Scientist: The target is a eukaryotic L-dopachrome isomerase: MPYCRIETNVAADKVTPQMAEELGKLVAKTTGKPLSYCAGAIVPGVPMSFGGDAATPCAQAVLMSIGCLGGDLNKRHSKAIADFTNKTLGVAPDRMYIQFVDAAGSNVGFNGNTF

The starting design is a 94-residue minibinder: NKKSFLSDEEKEELLKKVKAKGMGKEEKKEILKKVLFPGFPDNLENGELESDYTEENVEAWFDEDDEVELKEVGITKEEMLDFLIEQYEKKASQ

In silico complex, binder last:
């Protein structure tokens, strides 16, 4: 159920499928959800600016989850995602936003049904 | 909300404590759970199916840094994995 998508202006040749796998593991670890339900995606090469600067690495992320979001939980997720993005993509923590989307199970489709 | 966020300073202080002489393995594992796997207890509040917390799924939470930290304090990955699964089983039975 949890899905994290990171869009970035970092070039595509610096992003590998293994990095997306590591993102999925990070999502599982910070949410406590089974890895088999977690997804991670990294979309590189996006024309993107932050603070009027389109050349310095920056990113925008979304973490969708059925529960396990809110309050101090989101602070933990924010740090985990920012640290991962900094280490993996070279994006400074103050050059990305992270949106948290707490979804109702009925609004998440899977395997021809909802949760 | 439960206290689910540890600052970097708090994490370092706890890891220092775990490395100190005289702490038993069970106490070490409780602290390591807080530091390395902070999402674990919170996830059970969402009604996750017990079968989804298989050894394989819990093992997937371990990264290379976790394995290094465990090794430094005399806790094997297998011991920590068994501990986490046991904690899940206790909570699921409540």
């Amino acid at each position: 159920m949890p899905y994290c998508r990171i869009e970035t202006n970092v070039a595509a040749d610096k992003v590998t499928p293994q990095m997306a796998e590591e993102l999925g593991k990070l999502v599982a670890k910070t949410t406590g959800k089974p890895l088999s339900y977690c997804a991670g995606a990294i979309v590189p090469g996006v024309p993107m600016s932050f603070g009027g600067d389109a050349a310095t690495p920056c990113a925008q992320a979304v973490l969708m989850s059925i529960g396990c979001l809110g309050g101090d939980l989101n602070k933990r997720h924010s740090k985990a995602i920012a640290d991962f993005t900094n280490k993996t993509l070279g994006v400074a923590p103050d050059r990305m936003y992270i949106q948290f989307v707490d979804a109702a199970g009925s609004n998440v489709g899977f395997n021809g049904n909802t949760f | 909300n439960k206290k689910s966020f540890l600052s970097d300073e708090e994490k370092e202080e706890l890891l220092k404590k775990v490395k100190a002489k005289g702490m038993g393995k069970e106490e070490k594992k409780e602290i390591l759970k807080k530091v390395l796997f902070p999402g674990f207890p919170d996830n059970l509040e969402n009604g996750e199916l017990e079968s989804d917390y298989t050894e394989e799924n819990v093992e997937a939470w371990f990264d290379e840094d976790d394995e290094v930290e465990l090794k430094e304090v005399g806790i094997t990955k297998e011991e920590m994995l068994d501990f986490l699964i046991e904690q899940y089983e206790k909570k699921a039975s409540q």

Where do they meet?

Colleague: Around target Lys29, Gly32 to Tyr37, and a helix bearing Arg76 and Lys79. Nothing here is measured; all structures and binding effects are computed. Each mutant is compared with the template, the best binder so far.

Scientist: Binder Phe37 rests against target Lys29, and Asn46 grazes target Lys33 and Ile66 to Cys68. Judge Phe37 to Asp with Asn46 to Leu: does predicted binding drop?

Colleague: Yes, it drops, and no reliable pose emerges. Losing the ring against the lysine's hydrocarbon stem may matter, but either mutation could be responsible.

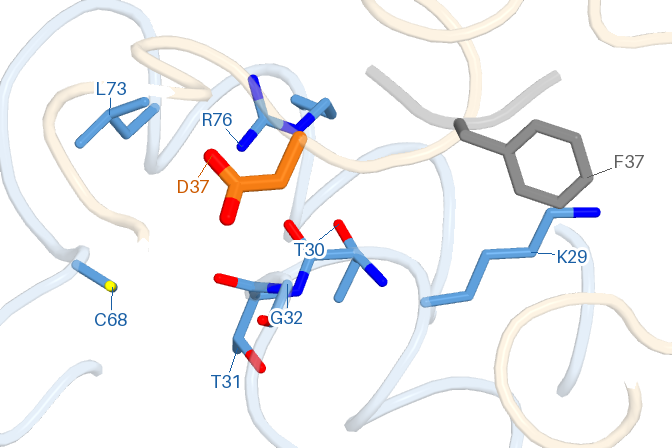
Phe37 to Asp near target Lys29 and Thr30, with the old side chain gray, the new one orange and target residues blue. Throughout, dashed lines are the polar contacts of just the one model drawn; the text follows the consensus of the predictions, so the two can differ.

Scientist: Binder Ser51 has no lasting target contact. Does Ser51 to Gly raise, lower or preserve predicted binding?

Colleague: It lowers it, leaving the placement uncertain. Contacts don't explain this; glycine may loosen this version of the loop.

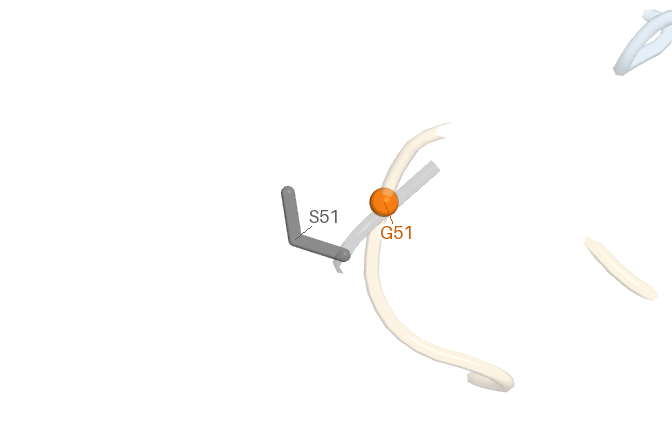
Ser51 to Gly, with no target residue close enough to draw.

Scientist: Its neighbor Glu50 also lacks a steady partner. Does Glu50 to Asp make the modelled association less stable?

Colleague: No, it becomes more stable, and this mutant is now the template. Asp50 touches target Met1 and forms a salt bridge with target Lys33, while binder Glu48 loses its own. The shorter side chain may position the charge better.

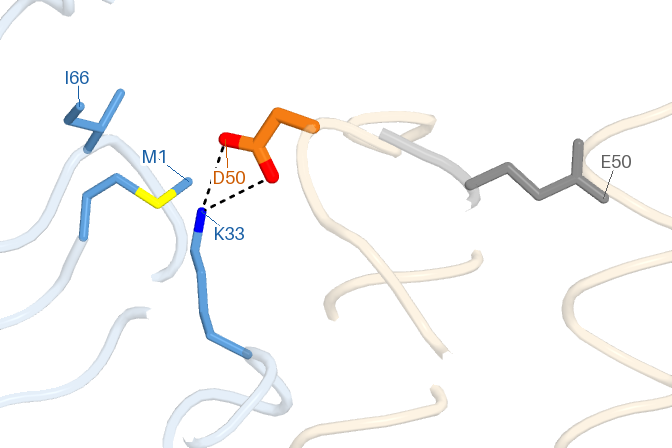
Glu50 to Asp beside target Met1, Lys33 and Ile66.

Scientist: Besides those Asp50 contacts, binder Phe40 brushes target Gly32 and Asp52 meets target Tyr37. Do Phe40 to Tyr, Asp50 to Glu and Asp52 to Tyr push predicted affinity up or down?

Colleague: Down, without a dependable pose. Undoing the previous gain probably contributes, though the other mutations may too.

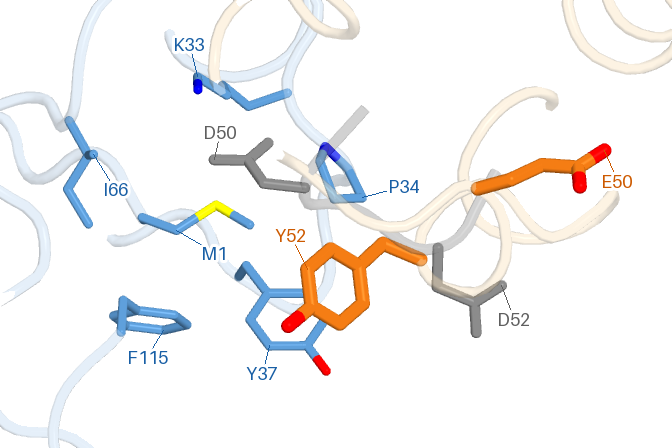
Asp52 to Tyr and Asp50 to Glu near target Met1, Lys33, Pro34 and Tyr37.

Scientist: Binder Asp8 and Asp66 form salt bridges with target Lys79 and Lys29, respectively. Do Asp8 to Glu and Asp66 to Trp leave binding intact?

Colleague: No, predicted binding is badly impaired and the pose is unresolved. Glutamate keeps its charge while tryptophan cannot form a salt bridge, so I suspect position 66, though it isn't isolated.

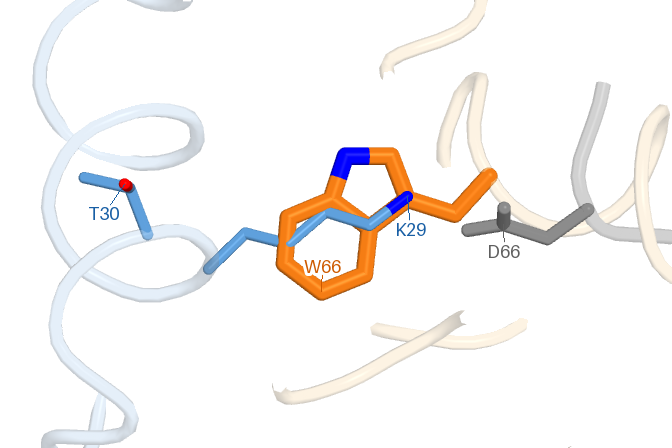
Asp66 to Trp beside target Lys29 and Thr30.

Scientist: Binder Asp42 pairs with target Arg76 and touches Leu73. Trp61 covers target Ala28, Lys29 and Gly32, hydrogen-bonding to Lys33's backbone. With Asp42 to Trp and Trp61 to Met, does predicted binding drop?

Colleague: Yes, steeply, with no trustworthy pose. One mutation removes a charge and the other a broad ring with a hydrogen-bond donor; either could be costly.

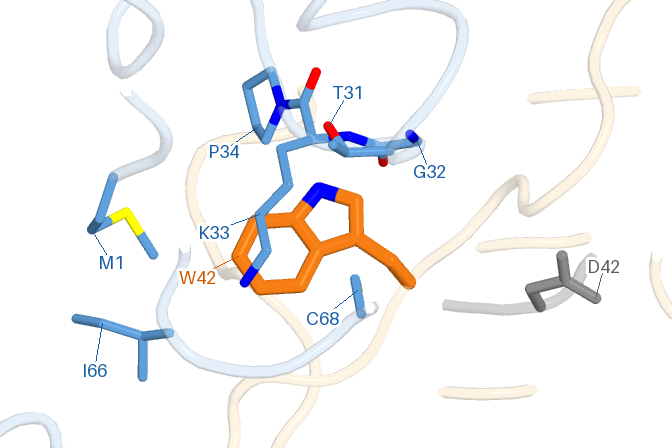
Asp42 to Trp with target Thr31, Gly32, Lys33 and Cys68.

Scientist: Binder Tyr53 lies against target Pro34 and hydrogen-bonds to Gly32's backbone, while Asp50 holds target Met1 and Lys33. What do Asp50 to Gly and Tyr53 to Trp do to predicted binding?

Colleague: They lower it. Gly50 has no steady contact, and Trp53 keeps Pro34 but loses the hydrogen bond. Binder Asn43 gains packing against target Gly32, apparently too little to compensate.

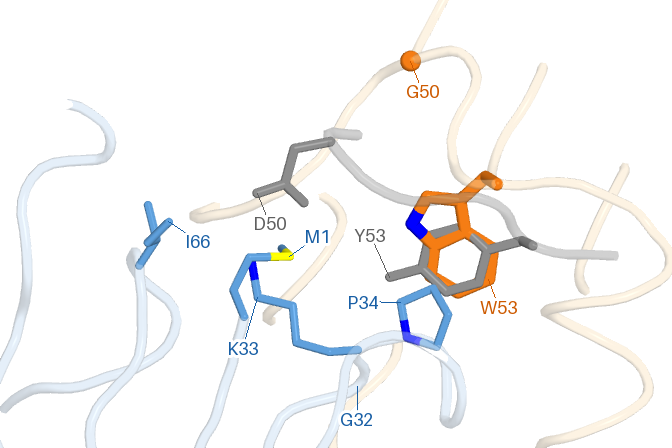
Tyr53 to Trp and Asp50 to Gly near target Met1, Gly32, Lys33 and Pro34.

Scientist: Binder Trp61 spans target Ala28 to Lys33, and Asp63 pairs with target Lys29. Do Trp61 to Glu and Asp63 to Ile destabilize the modelled association?

Colleague: Yes, greatly, and the binder has no convincing placement. Both mutants lacking Trp61 fare very poorly, suggesting the ring matters, but each also removes a salt-bridging aspartate.

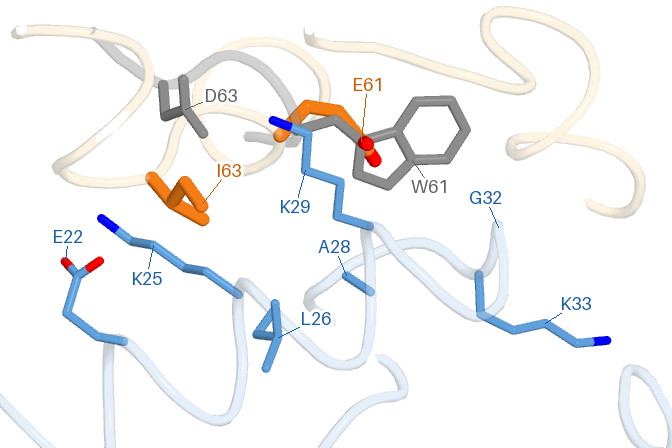
Trp61 to Glu and Asp63 to Ile near target Lys25, Ala28, Lys29 and Gly32.

Scientist: Back to binder Ser51, which has no steady partner. Does Ser51 to Ile push predicted affinity up or down?

Colleague: Down, even though Ile51 reaches target Pro34 and binder Asn43 settles against target Gly32. The added contacts don't explain that; perhaps a branched side chain strains the loop.

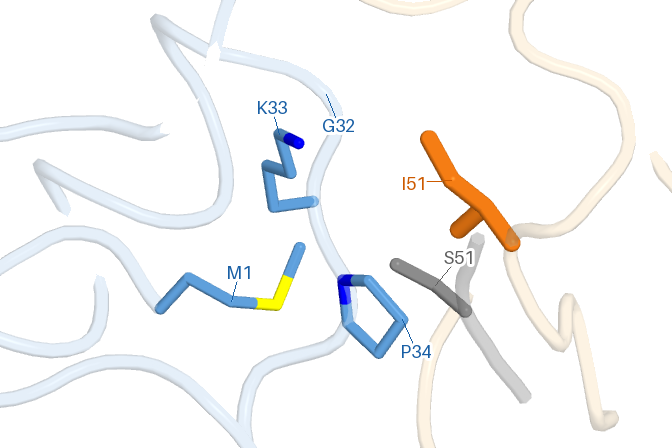
Ser51 to Ile near target Met1, Lys33 and Pro34.

Scientist: Binder Ala60 sits against target Leu35. Does Ala60 to Ser leave binding intact?

Colleague: No, predicted binding suffers and the pose becomes doubtful. A hydroxyl probably suits the oily leucine poorly, and serine also favors helices less than alanine does.

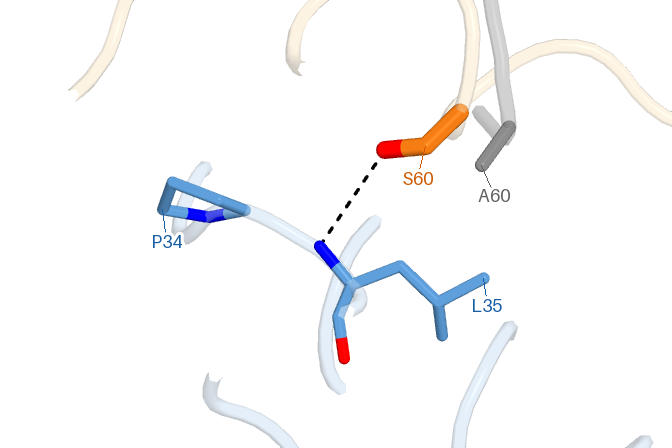
Ala60 to Ser beside target Pro34 and Leu35.

Scientist: Binder Asp50 still engages target Met1 and Lys33. Judge Asp50 to Trp: does predicted binding drop?

Colleague: No, it climbs, giving a new template, yet Trp50 makes no steady contact. Binder Glu48 regains its bridge to target Lys33, and both it and Leu49 engage target Tyr37. Binder Asp42 loses target Leu73 and Arg76, and Asn43 its hydrogen bond to target Gly32. Any benefit seems indirect, through rearrangement.

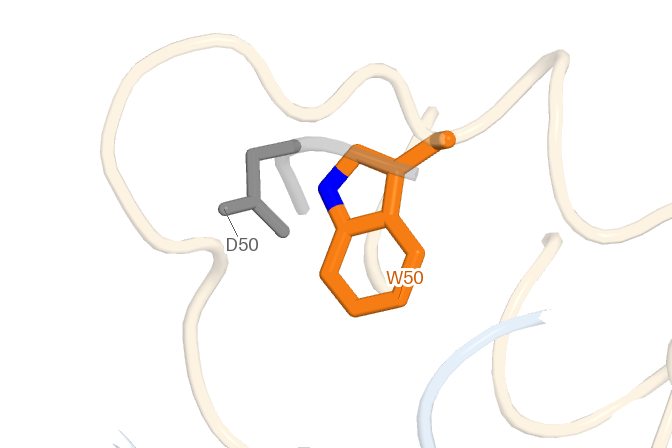
Asp50 to Trp, with no target residue within drawing range.

Scientist: Binder Gly24 has no steady target contact, and Pro41 only skims target Gly32. Do Gly24 to Ser and Pro41 to Ala raise, lower or preserve predicted binding?

Colleague: They raise it, and both carry forward. Neither new residue holds the target, but the pose shifts. Binder Asp42 recovers target Leu73 and Arg76, and Lys2 reaches Leu73, while the contacts Glu48 and Leu49 just gained disappear. Alanine may steady the helix around position 41, though the credit can't be divided.

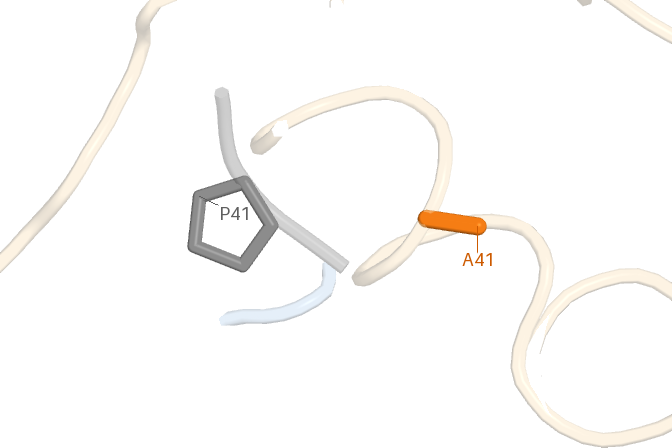
Pro41 to Ala, with no target residue near enough to show.

Scientist: Binder Trp50 now rests on target Met1, Lys33 and Ile66. Tyr53 contacts target Gly32 to Pro34, and Lys3 grazes target Asp72 and Leu73. Do Lys3 to Gly, Trp50 to Ala and Tyr53 to His make the modelled association less stable?

Colleague: Yes, it weakens. Ala50 and His53 touch only target Pro34, Gly3 still just grazes, and binder Phe5 picks up target Lys79. Reduced packing and the lost hydrogen bond to target Gly32 are plausible causes.

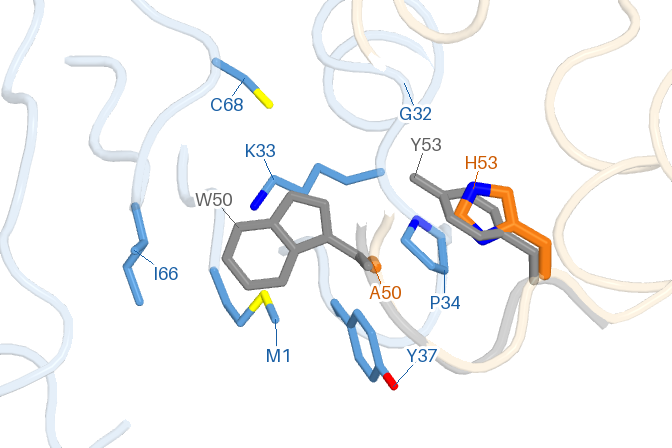
Trp50 to Ala and Tyr53 to His near target Met1, Lys33, Pro34 and Ile66.

Scientist: Binder Glu48 touches target Cys68 and hydrogen-bonds to its backbone, Trp50 sits as before, and Ser51 skims target Pro34 and Tyr37. Do Glu48 to Asp, Trp50 to Asp and Ser51 to Gly push predicted affinity up or down?

Colleague: Up, making this the template. Both aspartates form salt bridges with target Lys33; Asp48 adds a backbone hydrogen bond, and Asp50 touches target Met1. That may outweigh binder Lys2 losing target Leu73 and Tyr53 losing its hydrogen bond. Gly51 makes only glancing contact and was unfavorable alone, so context seems to matter.

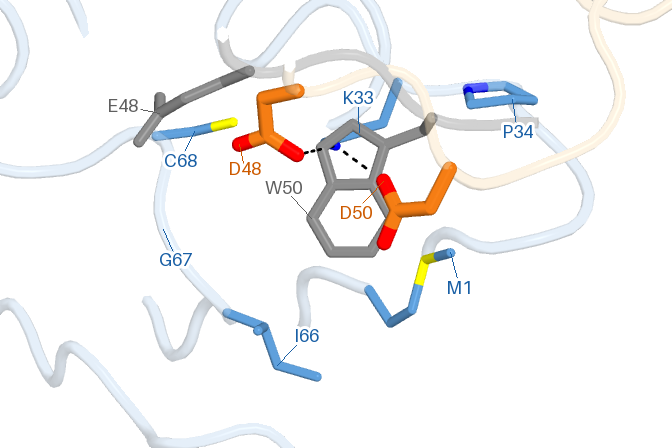
Trp50 to Asp and Glu48 to Asp around target Met1, Lys33 and Cys68.

Scientist: Binder Tyr53 now touches just target Pro34. Does Tyr53 to Arg leave binding intact?

Colleague: No, predicted binding is impaired. Arg53 keeps Pro34 and hydrogen-bonds to target Gly32's backbone. Binder Asp48 and Asp50 gain packing, but Asp48 loses its backbone hydrogen bond to target Lys33. Tyrosine's ring may simply fit the proline better.

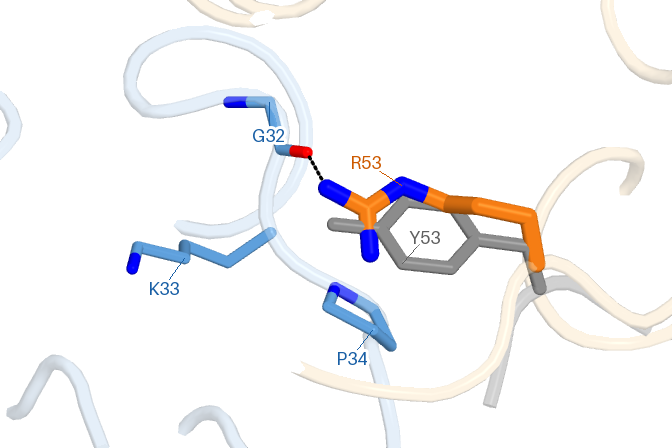
Tyr53 to Arg beside target Gly32, Lys33 and Pro34.

Scientist: Binder Ser4 brushes target Asp72, while binder Lys34 and Val73 have no steady target contacts. With Ser4 to Ala, Lys34 to Glu and Val73 to Ala, does predicted binding drop?

Colleague: No, it holds about steady, and the template stays. None of the new residues engages the target, which probably explains the tolerance, although binder Asp50 loses target Met1.

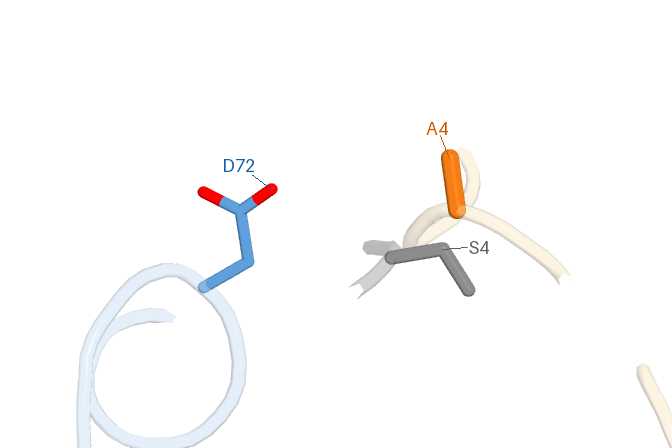
Ser4 to Ala near target Asp72.

Scientist: Which design is best overall?

Colleague: The one carrying Gly24 to Ser, Pro41 to Ala, Glu48 to Asp, Glu50 to Asp and Ser51 to Gly. It is predicted to bind far better than the start, with a confidently modelled interface.

Its sequence is: NKKSFLSDEEKEELLKKVKAKGMSKEEKKEILKKVLFPGFADNLENGDLDGDYTEENVEAWFDEDDEVELKEVGITKEEMLDFLIEQYEKKASQ

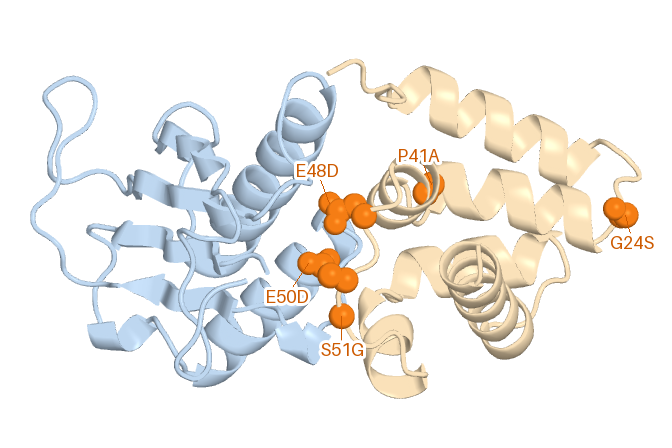
The final complex, with the target pale blue, the binder pale orange and side chains differing from the start as orange spheres.

Scientist: So what does this target want?

Colleague: The predictions favor acids facing its positive charges: binder Asp48 and Asp50 at target Lys33, Asp63 and Asp66 at target Lys29, and Asp42 at target Arg76. They also favor aromatic packing, with binder Trp61 across target Ala28 to Lys33, Phe37 on target Lys29 and Tyr53 on target Pro34, plus small, nonpolar Ala60 against target Leu35. Many of these change only in combination, so their individual importance is uncertain.

They disfavor serine at binder position 60, isoleucine at 51, arginine at 53, and mutants that strip out Trp61 or the acids facing target Lys29. Position 50 can take aspartate or tryptophan, and glycine at 51 is favored only alongside the paired aspartates. Extra contacts alone don't guarantee better predicted binding.